# Side chains at the interface of a DUF3806 minibinder

How do you grip a surface that mixes acidic side chains, exposed backbone and hydrophobic patches? Covering the nonpolar parts helps, but any polar group buried along the way needs a partner. That is the problem on this DUF3806 domain-containing protein from Virgisporangium aliadipatigenens, approached here with a 77-residue minibinder. All structures and binding outcomes below are computed predictions, with no assay behind them.

Target sequence: MGLFRRRRPGGSRFDRDAPAASTPNTHIQPVNDVERGWITEHLDHLLAVGVDVRDAEQLGAHYDTLLARWLGTPDRLRRDPNPDVNLIGLGLGAHLAGRTGLEWAVVSDEASTEIALYASLGDIMIYPTNAVAKRWVGHEIGFLPDFAEATVQTITHIQAAHRTGS

Starting binder: MSRLRRIFLTYILPDGRILSGAIVVDDDDRRALRHFRLREPDGTHRIKVAVNIAVPGRSPERIIAEAAREFEREARR

This is the structural model for those sequences.
């Protein structure tokens, strides 16, 4: 077993990376018009810089470019990465929504209030900005297309299982 | 009649921990209600909820910066 076999650990490496189910204390509501506008502004920015979020390779290439540039900058000169992390995260969320029919939602519990993608069929929650943030912290180049494919497949599996088990 | 809006935040702290949550703002009073989750690298997390008294003219950017600094201070404890 080499050190670099499957550079990314298998299974549930990240608590919020894979689709998850709600808990009894979770409150889910649709995004409002202001929040939808905020999402749209980020998607408009991606389109303006030539990224079609429907294409995971384009979105992934843009993420890779941003992270590589940031990593290549000396620490004292690095700008705040958070605008870029949220930009890519919202792009990833829009990509997944388009492929799965999950919808933007606000998910609250006693601990936090977060934006997510949600579907009642399967009780599925995805946190795309957090998924990108975790990979950014881990300096993970090239993750996005494979992550998007794996996530869509997992959502599809969960929803198929709930149709037969409902 | 006040309307509430949410300013969502995923924020990587300088030490690599991730703050996730939202700031809830009452547009009439510009009140900020902060609901955050701090995530450790191993996936565990700590919760911090803070309520700021609204100050007229306080921009959302300044509210976000204050929340980030507050969480940085708490994270060092």

Each design is built on and compared with the parent, meaning the best design so far. Target residues are labelled as such, and all others belong to the binder.

## The strands facing the target

Our model suggests that G16I with A22L hinders recognition of the target. In the parent, Gly16 on strand 2 grazes target Val137, while Ala22 on strand 3 pairs its backbone with target Thr113. The variant has no reliable docking arrangement. Either larger side chain might crowd a close approach, but the two are not separated here.

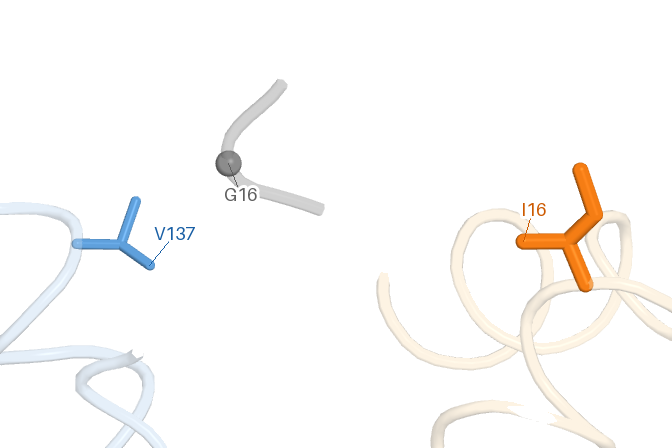
G16I laid onto the parent's pose near target Val137, with the old side chain gray, the new one orange and target residues blue. Dashes in these pictures mark polar contacts in a single prediction; the description keeps to bonds found in a majority of the models.

Upon making L9Y and R39F, the complex is predicted to form more readily, and this becomes the parent. On strand 1, Tyr9 just reaches target Asn86, where leucine had no steady partner. On strand 4, Arg39 had a salt bridge to target Glu114 and a hydrogen bond to target Asn130, but sat near the positive target Lys134. Phe39 instead lies against target Arg16. Relief of charge repulsion may help, though Tyr9 could also contribute.

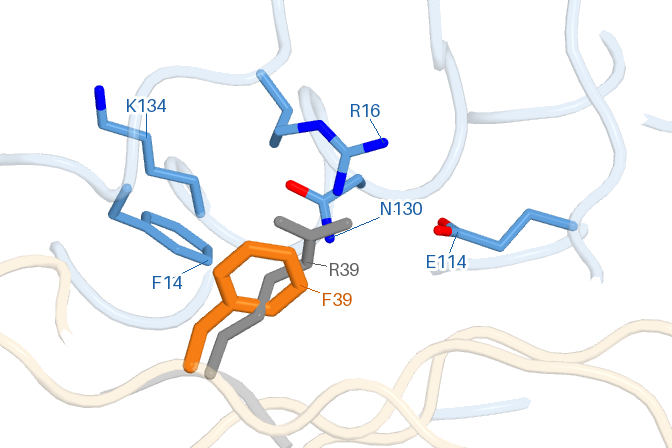
R39F with target Phe14, Arg16, Glu114, Asn130 and Lys134.

Following L4M, R6W and F36M, predicted binding is essentially unaltered, so the parent stays. On strand 1, Trp6 trades arginine's salt bridge to target Glu35 and contact with target Val106 for contact with target Thr113. Loop residue 4 loses a faint touch on target Asn32, and Met36 on strand 4 keeps the backbone hydrogen bond to target Ala111. The salt bridge therefore looks replaceable in this combination.

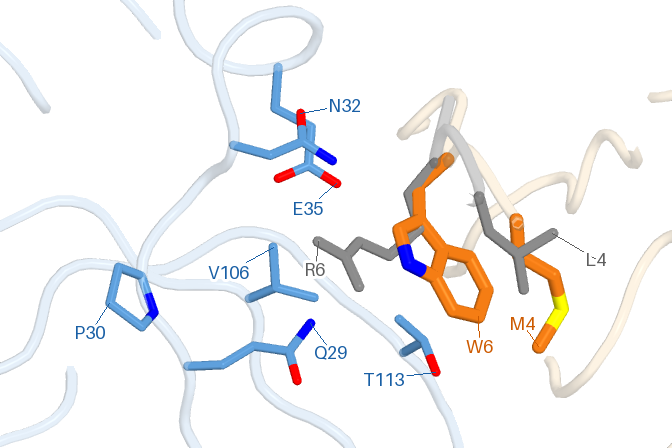
R6W and L4M with target Gln29, Asn32, Glu35, Val106 and Thr113.

Here's what I12F with I47W does to this binder: it lowers predicted affinity. Ile12 on strand 1 nestles among target Val85, Ala133, Trp136 and Val137, its backbone bonded to target Asn82. Loop residue Ile47 rests on target Ala111. With aromatics at both sites the model cannot place the binder convincingly, perhaps because at least one ring is too bulky.

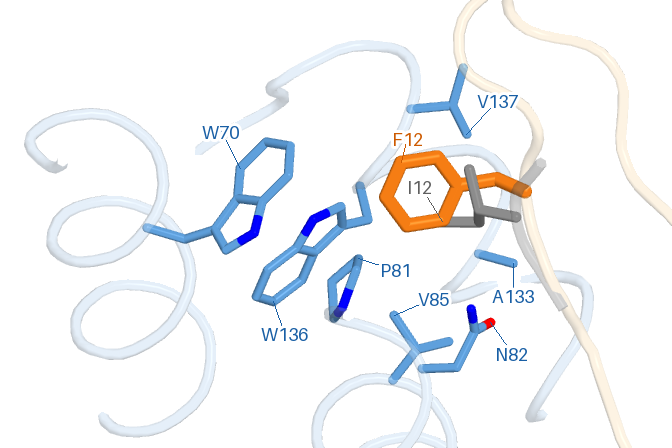
I12F with target Asn82, Val85, Ala133, Trp136 and Val137.

## Strand 4 and the surrounding positions

For predicted binding, H35R with K48P is beneficial, and both carry forward. His35 on strand 4 simply leaned on target Ala111 and Ser112. Arg35 hydrogen-bonds to the backbone of target Asp109 and Ser112 and bonds with target Thr113, including backbone to backbone. A long hydrogen-bond donor plausibly suits this exposed loop. Position 48, in a binder loop, has no steady contact either way, though proline could stiffen it. Tyr9 also settles against target Asn82 and Asn86.

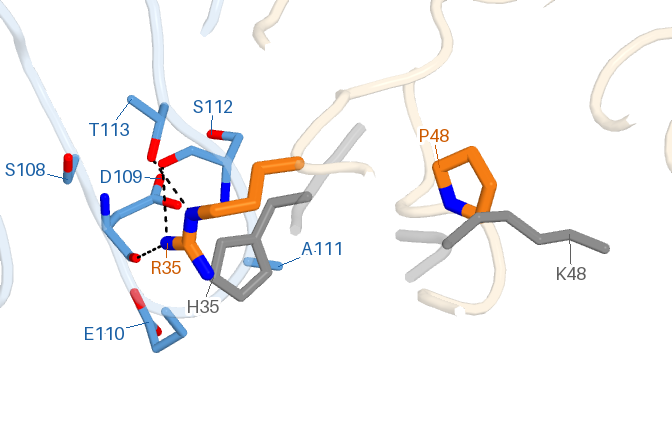
H35R and K48P with the target stretch from Ser108 to Thr113.

Predicted affinity for the Y11F, H45P variant goes down sharply. In the parent, Tyr11 on strand 1 contacts target Asn82, and His45 on strand 5 contacts target Phe14. No dependable complex emerges after the changes. Proline removes a backbone hydrogen-bond donor and could distort the strand, although the lost tyrosine hydroxyl cannot be excluded from this design alone.

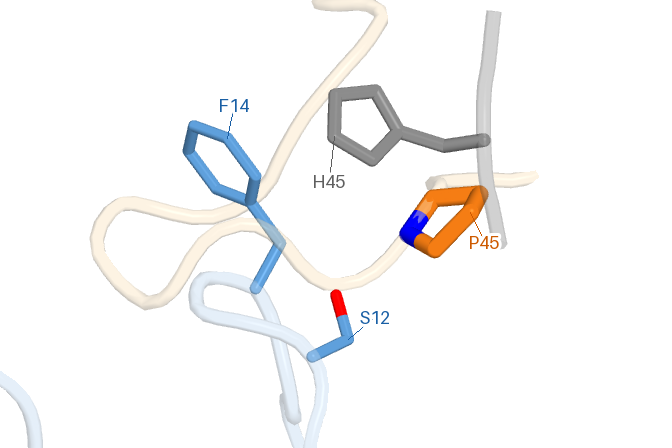
H45P laid onto the parent's pose near target Ser12 and Phe14.

Our model suggests that I18M with D42E severely hinders recognition. Ile18 on strand 2 covers target Ala133, Lys134 and Val137, while loop residue Asp42 only skims target Arg8. The variant's placement is uncertain. Flexible methionine may fit that helix face less well than branched isoleucine, or the longer glutamate may disturb the loop.

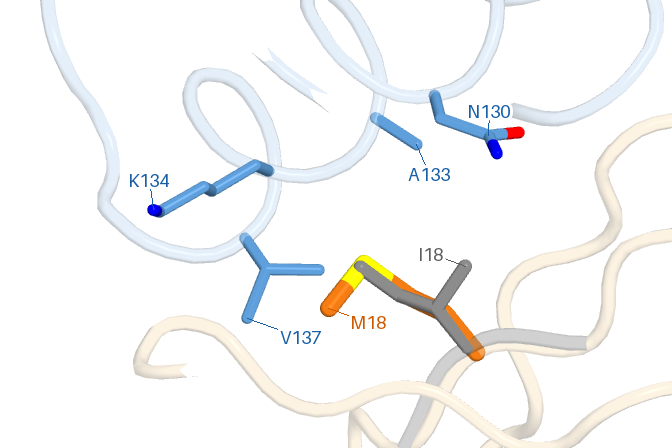
I18M with target Asn130, Ala133, Lys134 and Val137.

## The binder's helix, loops and strands

Upon making Y11F, A50H and P60R, the modelled complex forms far more readily, giving a new parent. Arg60 on the helix reaches target Trp38, where proline had no steady contact, and arginine is well suited to lying against an aromatic ring. Phe11 keeps only a slight touch on target Asn82, and loop position 50 stays unengaged. Ser20 and Phe39 gain contact with target Asn130, while His45 leaves target Phe14. Arg60 is a plausible contributor, but it is not isolated. Y11F is evidently tolerable in this company.

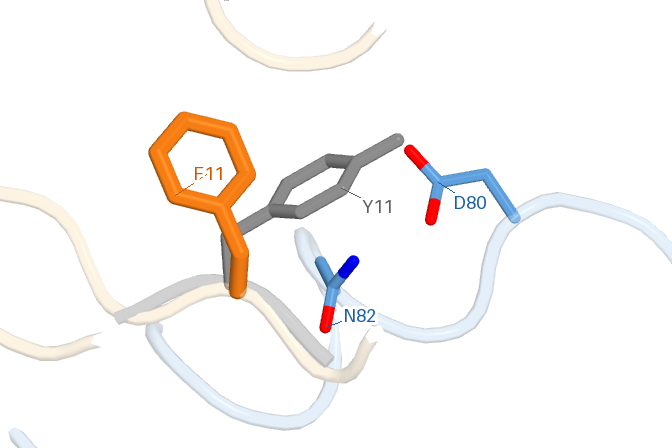
Y11F with target Asp80 and Asn82.

Following H45P and E72A, predicted binding is reduced. Neither His45 nor the helix residue Glu72 has a steady target partner in the parent. Pro45 brushes target Arg13, Arg37 ends up near the like-charged target Arg16, and Ser20 loses its close fit with target Asn130. The effect is probably indirect, through the binder's shape.

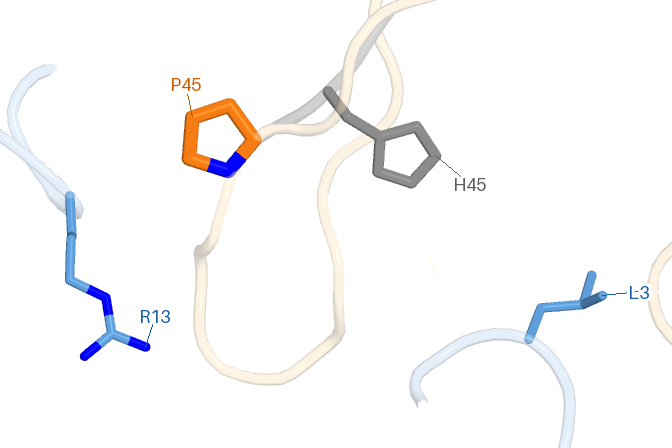
H45P with target Leu3 and Arg13.

Here's what H45P with I63T does: it greatly lowers predicted affinity. Neither position steadily contacts the target in the parent, so lost contacts do not explain why the model finds no trustworthy complex. Threonine at helix position 63 might weaken the fold. Proline at 45 has now accompanied a decline with each of three different partners, which makes it a suspect.

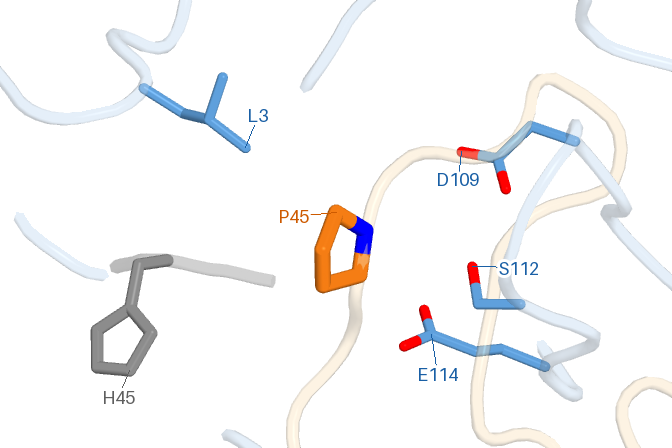
H45P laid onto the parent's pose, with target Leu3, Asp109, Ser112 and Glu114.

For predicted binding, G16I with R35N is very harmful, and the binder has no well-defined placement. Asparagine is probably too short to reproduce Arg35's hydrogen bonds along the target loop around Asp109 and Ser112. However, isoleucine again replaces Gly16 beside target Val137, as in an earlier design that also lost its placement, so either change could be responsible.

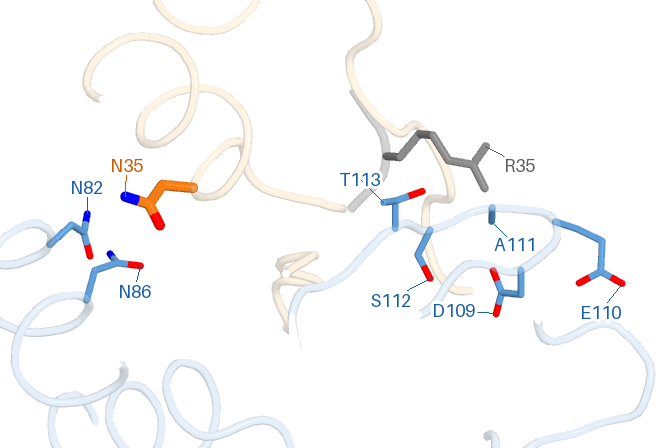
R35N laid onto the parent's pose, with target Asp109, Glu110, Ala111, Ser112 and Thr113.

Predicted affinity for the R5E, A68G, F71L variant goes down. None of the original residues steadily contacts the target, and of the replacements only Glu5 on strand 1 grazes it, at target Val34. The strand's contacts rearrange: Arg6 loses its hydrogen bond to target Gln29, and Ile7 takes over packing against target Trp38 from Phe8, which now meets it through a backbone hydrogen bond. Glycine at 68 and a smaller residue at 71 may also loosen the helix.

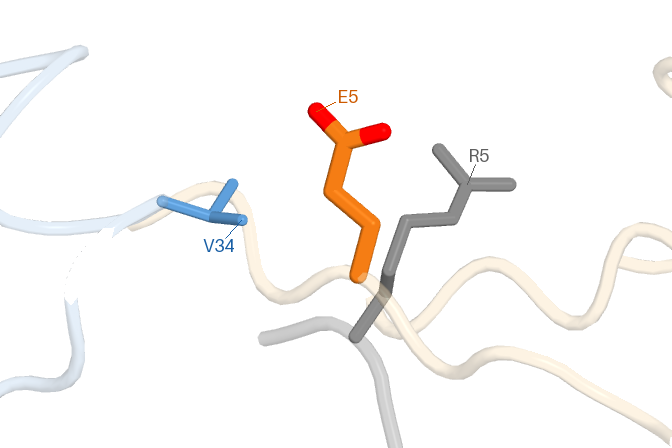
R5E with target Val34.

## Around target Glu114 and Trp38

Our model suggests that Y9R with R37M strongly hinders recognition. Arg37 on strand 4 forms salt bridges with target Asp109 and Glu114 and a hydrogen bond with target Ser112. Neutral Met37 merely rests against target Ala111 and Ser112. Arg9 only skims target Trp38 and Asn86, whereas tyrosine lay against target Asn82 and Asn86. The binder shifts and Arg60 leaves target Trp38. Leaving the acidic pair without its positive partner is a likely cost.

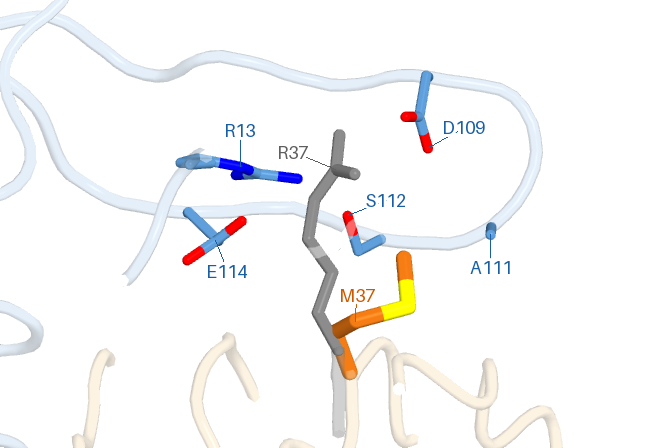
R37M with target Asp109, Ala111, Ser112 and Glu114.

Upon making F8H, S20D and R60L, the complex is predicted to form far less readily. Phe8 on strand 1 sits among target Glu35, Trp38, Val106, Glu114 and Ile115. His8 gains a hydrogen bond to target Glu35 but loses target Trp38 and Glu114. On strand 2, Asp20 gives up serine's hydrogen bond to target Asn130 and puts negative charge near target Glu114. Leu60 hardly reaches target Trp38. Any of these could contribute.

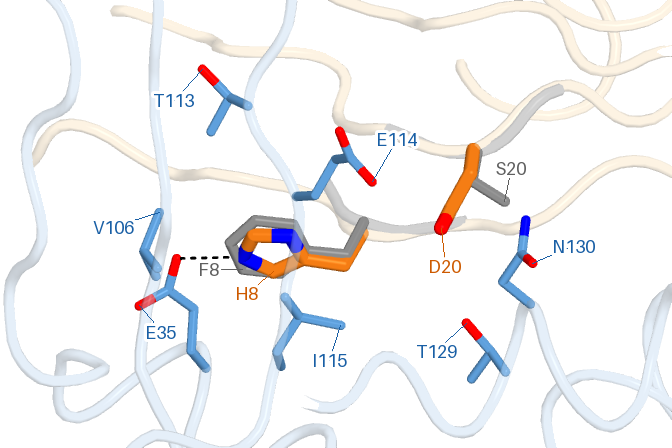
F8H and S20D with target Glu35, Val106, Glu114, Ile115 and Asn130.

Following F8Y, R37K and R46Q, predicted binding is reduced. Tyr8 keeps phenylalanine's neighbours, adds target Thr113 and hydrogen-bonds to target Glu35. Lys37 holds the salt bridge to target Asp109 but loses target Glu114 and lies near the positive target Arg16. Loop residue Gln46 newly engages target Arg5, Arg6 and Arg7, and the binder shifts. These additions apparently fail to offset the losses, and charge alone may not replace arginine's forked head.

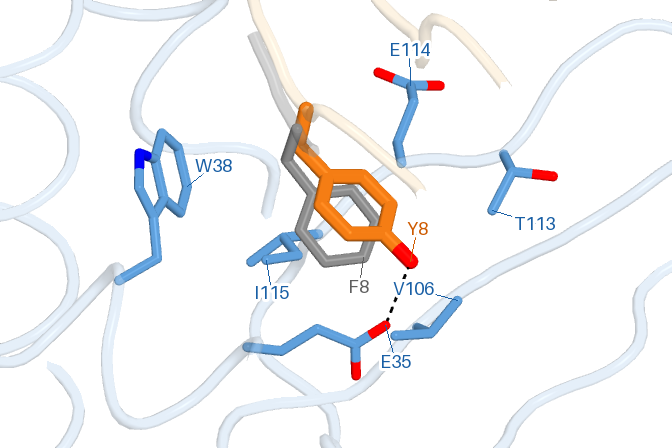
F8Y with target Glu35, Trp38, Val106, Thr113, Glu114 and Ile115.

Here's what F8I with R37Y does: it sharply lowers predicted affinity. Ile8 still meets target Val106 and Ile115 but no longer reaches target Glu35 or Trp38. Tyr37 lies against target Ala111 and Ser112 without either salt bridge, and Ala22 loses its backbone pairing with target Thr113. Both a less filled pocket and an unpartnered acidic patch could matter.

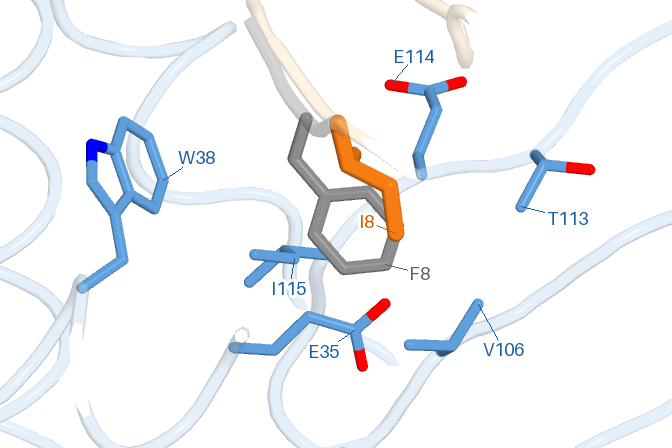
F8I with target Glu35, Trp38, Val106, Thr113, Glu114 and Ile115.

For predicted binding, F8Y with H45L is very harmful. Tyr8 again hydrogen-bonds to target Glu35, while the binder's Arg6 loses its hydrogen bond to target Gln29 and its packing against target Glu35 and Val106. The hydroxyl may displace Arg6, which also loses contacts in the other Tyr8 design. Position 45 has no steady contact before or after, but an effect of leucine on the fold remains possible.

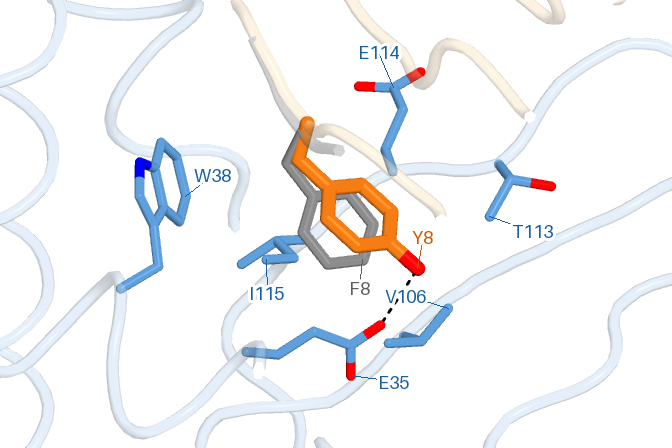
F8Y with target Glu35, Trp38, Val106, Thr113, Glu114 and Ile115.

## What the target asks of a binder

The best design overall carries L9Y, Y11F, H35R, R39F, K48P, A50H and P60R. It is predicted to bind far better than the start, with a confidently modelled interface.

Its sequence: MSRLRRIFYTFILPDGRILSGAIVVDDDDRRALRRFRLFEPDGTHRIPVHVNIAVPGRSRERIIAEAAREFEREARR

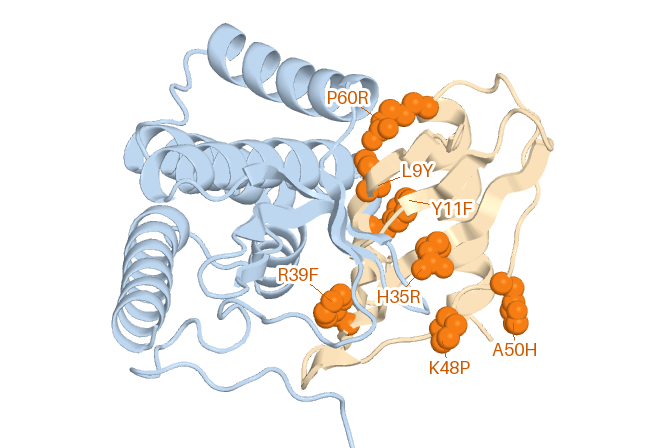
The whole final complex, with the target pale blue, the binder pale orange and side chains that differ from the start as orange spheres.

Since the changes come in groups, these preferences are inferences. The predictions favor Phe8 in the pocket lined by target Trp38, Val106 and Ile115, and branched Ile12 and Ile18 against the target helix bearing Ala133 and Val137. They favor arginine at 35 for the target loop's backbone, at 37 for target Asp109 and Glu114, and at 60 against target Trp38.

The favored design also has an aromatic Tyr9 against target Asn82 and Asn86, and neutral Ser20 and Phe39 at target Asn130. Backbone hydrogen bonds from Thr10, Ile12 and Ala22 hold the strands to the target, while position 6 appears more tolerant.

The predictions argue against designs that replace Phe8 or Arg37, put an acid near target Glu114, add bulk at 12, 16 or 22, or place proline at 45. They also advise care with helix positions away from the interface, which may support the shape that presents these side chains.